Designing a minibinder against a Fido domain protein from Latilactobacillus fuchuensis

The surface this binder covers is mostly helical: a largely hydrophobic face on one target helix, part of another helix, and the loops beside them. The target is a Fido domain-containing protein from Latilactobacillus fuchuensis, and the binder has 67 residues. All structures and binding outcomes here are computed, and none has been measured.

Target sequence: MTQENQTVQLVFPEKLKFVVEVADTTLFDEPQYPTMASKAGILFIKIIKGHIFSDGNKRTAVATMSIFLNMNHYQLTFTQSELTEFAIQVAKTDNAQLDYQQIYTIIENHLAPLNK

Starting binder: SMTLKERYKEGVEKIFEKMGVEDEELLNEILEIIDDAEEEDPSLLFKIILKFAIRQKKEDGEEDENN

Co-folded model of the target and the binder:
Amino acid sequence: MTQENQTVQLVFPEKLKFVVEVADTTLFDEPQYPTMASKAGILFIKIIKGHIFSDGNKRTAVATMSIFLNMNHYQLTFTQSELTEFAIQVAKTDNAQLDYQQIYTIIENHLAPLNK
Amino acid sequence: SMTLKERYKEGVEKIFEKMGVEDEELLNEILEIIDDAEEEDPSLLFKIILKFAIRQKKEDGEEDENN
Repeated sequence: MTQENQTVQLVFPEKLKFVVEVADTTLFDEPQYPTMASKAGILFIKIIKGHIFSDGNKRTAVATMSIFLNMNHYQLTFTQSELTEFAIQVAKTDNAQLDYQQIYTIIENHLAPLNK
Repeated sequence: SMTLKERYKEGVEKIFEKMGVEDEELLNEILEIIDDAEEEDPSLLFKIILKFAIRQKKEDGEEDENN
């Protein structure tokens, strides 16, 4: 009804902080997410599947992934409808069936340098 | 080449356009967050995303709790 009665809340604030930091995580001096697609992909997956907000997790995951890539000199080449459908498919896939490498490959195939 | 803050600004503007987000007040608030930040603020992405997410309208049924 009114904005006063409907707010998107940060349900798990530590999850959001962790998600933002995870893309640069190293283990034994090796990056856990060595490619740009894997960094963007893990941010995207963690926001969608982590239920970090009470609402808007798909939209927020898309925005996060896109902004992260732009700040790193890349842009997504999905159309608006392709990006929406990609997010829906990831959100609807059971966690046990989620194929992280396939998701990274899809993202990698939709990357271009920012100045294109 | 572009500075980090300039890349953030361009990225926010592009995703608003691509997603069809027409909330100019939100856009301006996020751009102001970027302008106010130090050039190498390590938490800037977090601040931008938090502002964006808090502003999103509640949409029942789009957030599925799988598993």

In the starting model, the binder's first helix lays Tyr8, Val12, Ile15 and Met19 along the target helix running from Arg59 to Met71. Its third helix adds Leu45, Phe46, Ile49, Leu50, Phe52 and Ala53, and is followed by a loop. Each round tests one substitution on the template, meaning the best design so far.

Round 1 is F52W, and with it the complex is predicted to be far more loosely bound. In the template, the binder's Phe52 rests on target Thr60 and Ala63. With tryptophan there is no reliable pose to inspect, but a plausible reading is that the larger ring does not fit where the helices meet.

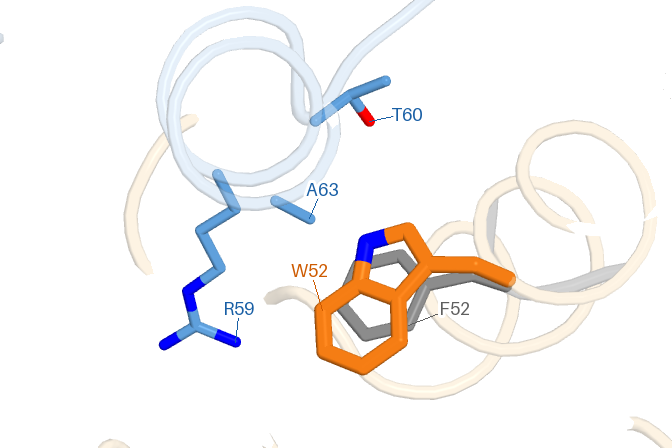
F52W near target Arg59, Thr60 and Ala63, with the old side chain gray, the new one orange and target residues blue. Each close-up shows one of several predicted models, with close polar atoms joined by dashes; the text counts only contacts that most of the models share.

With E65D in round 2, the binder's predicted hold on the target is essentially unchanged. Neither acid makes a lasting contact from this loop position, so shortening the side chain presumably costs nothing. Some extra packing appears elsewhere, including binder Ile49 on target Leu16, without a clear benefit. The template stays.

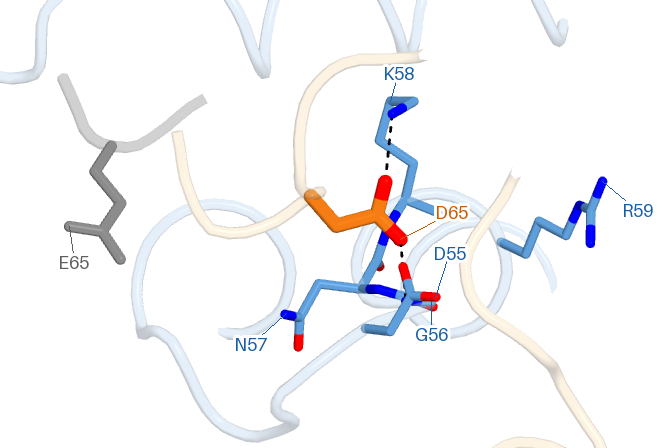
E65D with target residues Asp55 through Arg59, the old binder laid onto the new pose.

Round 3, I54Y, probably leaves the binder binding about as tightly as before. Ile54, in the third helix, only grazes target Val8, and tyrosine finds no consistent partner. A salt bridge forms between binder Glu59 and target Arg59, but it brings no evident gain, and Ile54 is kept.

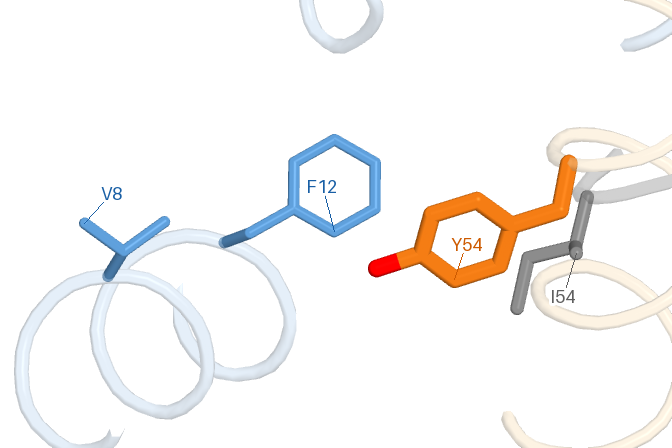
I54Y beside target Val8 and Phe12.

In round 4, E65F makes the binder stickier toward the target in the model. Where glutamate had no regular contact, phenylalanine lies against target Lys58, Arg59, Val62, Thr84 and Ala87, and its backbone hydrogen bonds to that of Arg59. An aromatic ring can cover small nonpolar groups and the carbon stems of basic side chains, which may be why it succeeds where the acids add nothing. The pose also shifts, so some of the gain could be indirect. E65F joins the template.

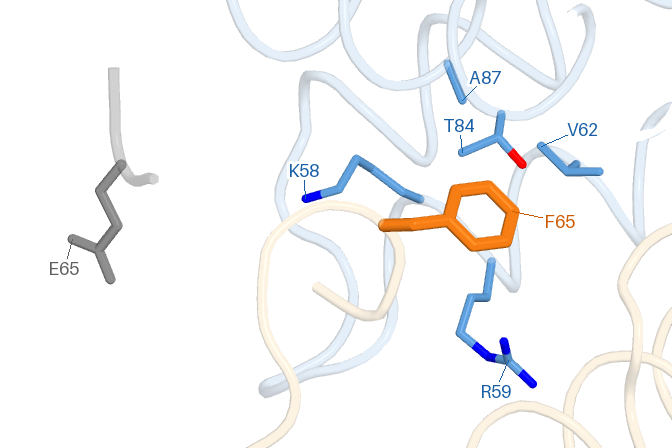
E65F with target Lys58, Arg59, Val62, Thr84 and Ala87, the old binder laid onto the new pose.

I15V, in round 5, is predicted to leave complex formation about where it was. Ile15, in the first helix, touches target Val62, Ala63, Ser66 and Ile67, while the shorter valine reaches only Ser66 and Ile67. The site seems to tolerate a slightly smaller branched side chain, though the template keeps isoleucine.

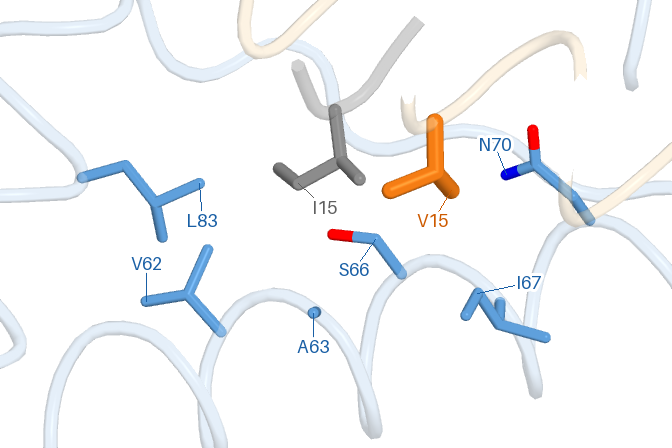
I15V among target Val62, Ala63, Ser66, Ile67, Asn70 and Leu83.

The round 6 binder carries A53F and falls far short of the template in predicted binding. The binder's Ala53, at the end of the third helix, sits against the target's Phe53. The variant yields no dependable pose, which suggests that a spot snug for a methyl group cannot take a whole ring.

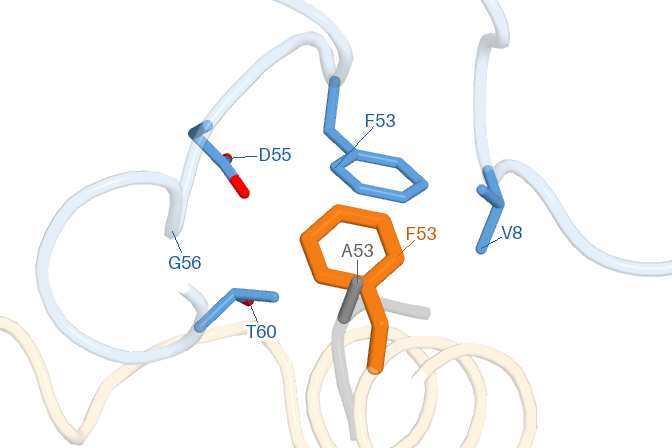
A53F with target Val8, Phe53, Asp55, Gly56 and Thr60.

With A53G in round 7, the modelled complex seems more tightly bound. Glycine gives up alanine's packing and only brushes target Val8, Phe53, Asp55 and Thr60. However, binder Ile54 now settles on target Phe53, and the backbone of binder Lys58 hydrogen bonds to target Asp55, while a few other contacts drop away. Together with round 6, this suggests that having less bulk here lets the neighbors seat better. A53G is carried forward.

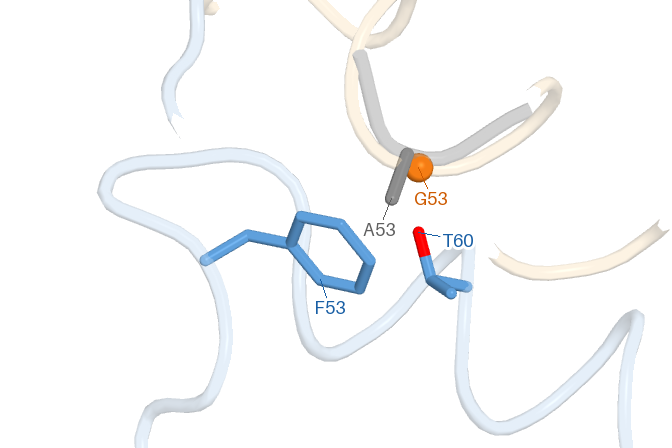
A53G next to target Phe53 and Thr60.

With F46Y in round 8, the binder's computed hold tightens. Phe46, in the third helix, lies on target Leu16 and Lys17. Tyrosine keeps both and reaches Val20 too, and binder Leu44 picks up target Met71, although the first helix loses some contacts. No hydrogen bond is seen for the new hydroxyl, so better packing is the likelier explanation. The template now carries E65F, A53G and F46Y.

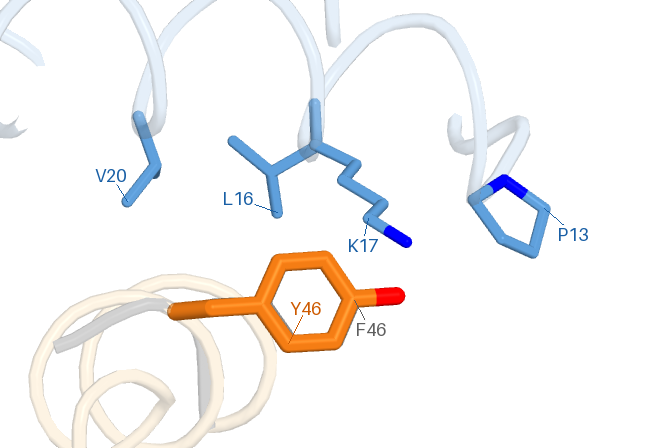
F46Y with target Pro13, Leu16, Lys17 and Val20.

Round 9, E63D, probably leaves the binder binding less tightly. Glu63, in the loop, has no stable contact, and aspartate just skims target Lys58. Farther away, binder Leu44 comes off target Met71 and Leu45 comes off Ile67. Those losses may matter, but the local contacts do not explain why they happen. Glu63 stays.

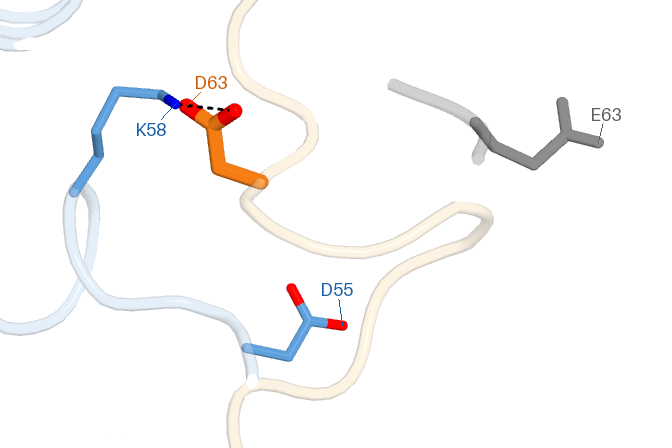
E63D near target Asp55 and Lys58, the old binder laid onto the new pose.

In round 10, K58E renders the binder no more or less sticky, by prediction. The binder's Lys58, another loop residue, now has only a glancing contact with target Asp55. Glutamate packs against Asp55 and hydrogen bonds to it through the backbone, but also brings like charges together. The effects may cancel, and lysine is retained.

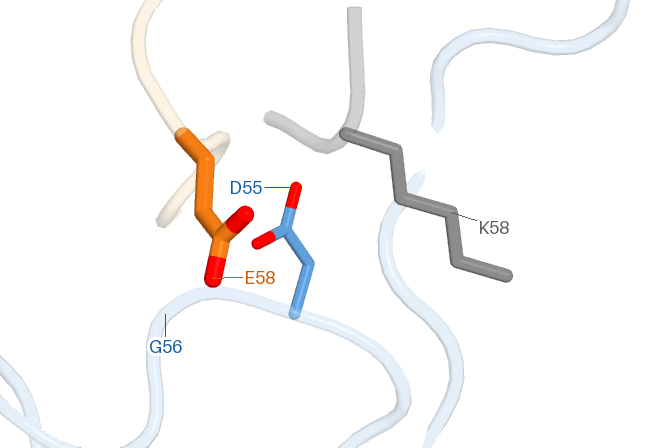
K58E beside target Asp55 and Gly56, the old binder laid onto the new pose.

L50W, in round 11, is expected to disfavor complex formation. Leu50, in the third helix, packs against target Leu16, whereas tryptophan spreads over Val11, Pro13, Leu16 and Phe53. Yet binder Leu44 and Leu45 lose their packing on target Met71 and Ile67, respectively, and binder Arg7 trades its hydrogen bond to target His73 for one to the Met71 backbone. The big ring may gain its local contacts by unseating the rest of the helix.

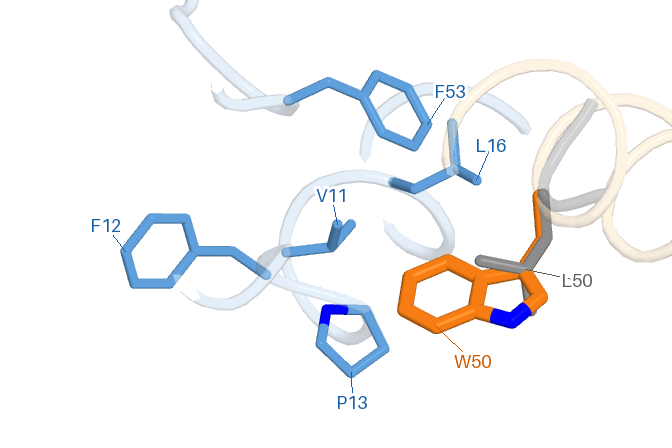
L50W with target Val11, Phe12, Pro13, Leu16 and Phe53.

The round 12 binder, carrying F65W, underperforms the template in predicted binding. By this stage Phe65 packs only on target Arg59, and tryptophan reaches Lys58, Val62, Thr84 and Ala87 as well. Meanwhile, binder Arg7 loses its hydrogen bond to target His73, Lys18 loses one to the Leu76 backbone, and Leu44 leaves Met71. The site appears to reward a ring, but this larger one may strain the fit elsewhere, so Phe65 stays.

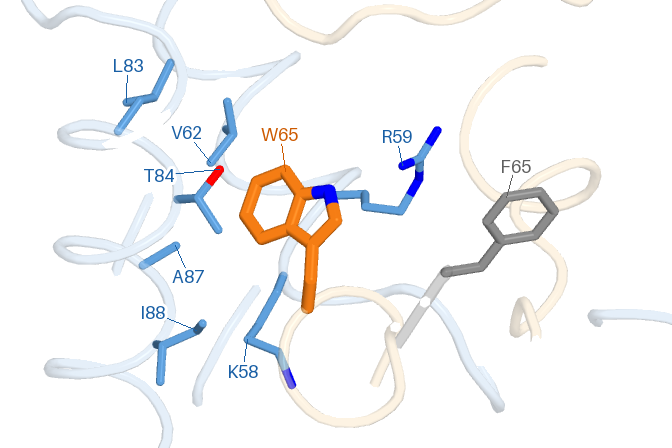
F65W with target Lys58, Arg59, Val62, Leu83, Thr84, Ala87 and Ile88, the old binder laid onto the new pose.

With I48L in round 13, the predicted complex seems far more loosely bound. Both isomers make only marginal contact with target Ile67, so their own contacts cannot account for the drop. Binder Ile15 and Leu45 both lose Ile67, however, and Arg7 loses its bond to target His73. Perhaps isoleucine's branching helps position the binder's first and third helices.

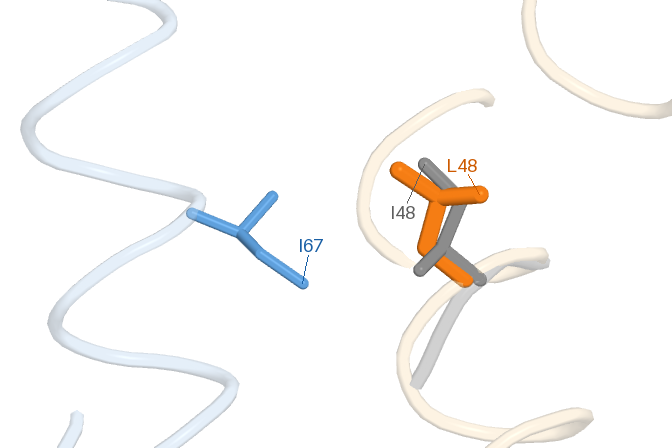
I48L next to target Ile67.

With L50P in round 14, the binder's predicted hold loosens sharply, and no credible pose emerges. Leu50 had been resting on target Leu16. Proline is shorter and lacks the amide hydrogen that a helix needs, so it probably distorts the third helix. Leucine, which fares better than either replacement, remains.

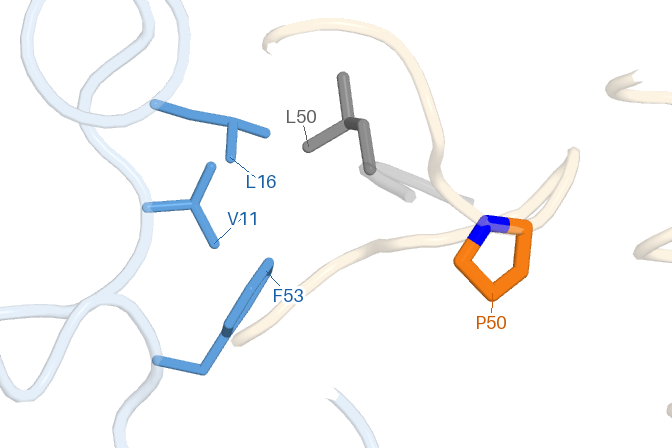
L50P with target Val11, Leu16 and Phe53, the variant laid onto the earlier design's pose.

Round 15, I49M, probably leaves the binder binding much less tightly. Ile49 sits on target Thr64, while methionine makes only faint contact with Ala63. The pose moves, breaking the hydrogen bonds from binder Arg7 to target His73 and from Lys18 to the Leu76 backbone, and Leu44 again leaves Met71. A long, flexible chain seems a poor stand-in for a compact, branched one here.

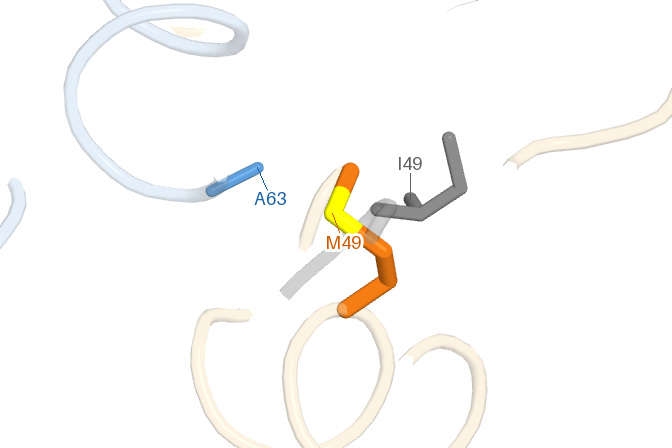
I49M near target Ala63, the old binder laid onto the new pose.

In round 16, K18Y makes the modelled binder less sticky. Lys18, in the first helix, hydrogen bonds to the backbone of target Leu76 and Phe78. Tyrosine instead bonds to the backbone of Thr79 and Gln80 and packs on those residues and Leu83, while binder Leu44 loses target Met71. Lysine's charged tip may suit the backbone carbonyls better than these new contacts can repay, and it is kept.

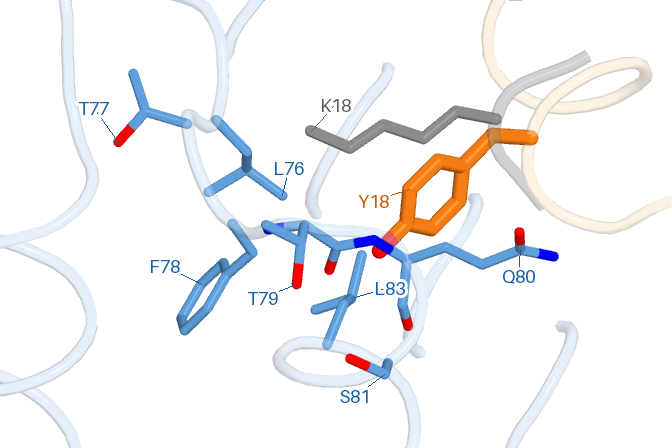
K18Y with target residues Leu76 through Ser81, and Leu83.

N66D, in round 17, is predicted to disfavor complex formation. The binder's loop residue Asn66 lightly touches target Asp55, Gly56, Lys58 and Arg59, whereas aspartate keeps no regular contact, and binder Leu44 also comes off target Met71. Repulsion from Asp55 or the loss of the amide's hydrogen bond donor could contribute, but such light contacts leave the cause uncertain. Asn66 stays.

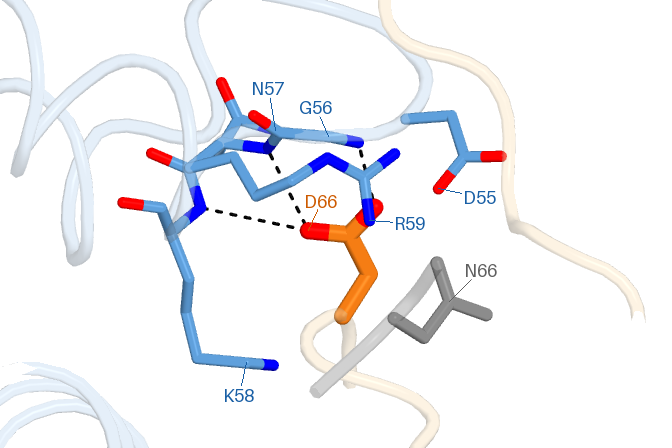
N66D with target residues Asp55 through Arg59.

The best design overall combines F46Y, A53G and E65F. It is predicted to bind far better than the starting design, and its interface is modelled with confidence.

Final binder: SMTLKERYKEGVEKIFEKMGVEDEELLNEILEIIDDAEEEDPSLLYKIILKFGIRQKKEDGEEDFNN

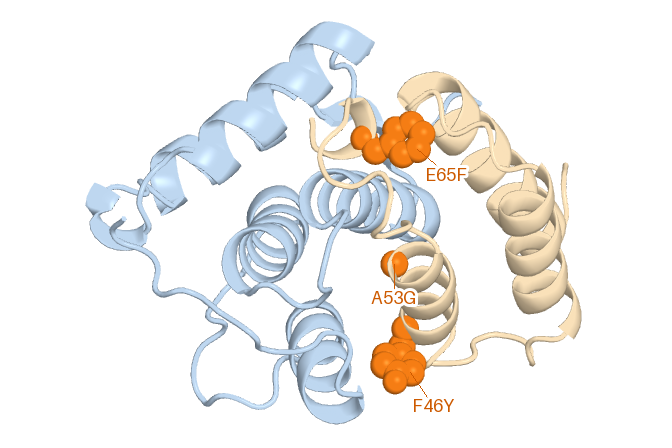
The whole final complex, with the target pale blue, the binder pale orange and side chains that differ from the start as orange spheres.

For this target, the predictions favor a closely fitted hydrophobic core. The binder's Tyr8, Val12, Ile15, Met19, Leu44 and Leu45 cover the target helix from Arg59 to Met71, with valine tolerated at position 15. The third helix does best with isoleucine at 49 against target Thr64, leucine at 50 against Leu16, and phenylalanine at 52 over Arg59, Thr60 and Ala63. Tyrosine suits binder position 46, across target Leu16, Lys17 and Val20. Glycine is preferred at 53, apparently letting Ile54 reach target Phe53, and phenylalanine at 65 gives the loop a foothold on target Arg59.

Around that core, the models favor polar anchors: binder Arg7 to target His73 and the Asn70 backbone, Lys18 to the Leu76 and Phe78 backbone, and Gln56 to Arg59. They argue against tryptophan at binder positions 50, 52 and 65, phenylalanine at 53, proline at 50, tyrosine at 18, and aspartate at 63 or 66. Even the conservative-looking I48L and I49M carry large predicted costs. Bigger side chains often add local contacts while predicted binding weakens, so each substitution is best judged by what happens across the whole interface.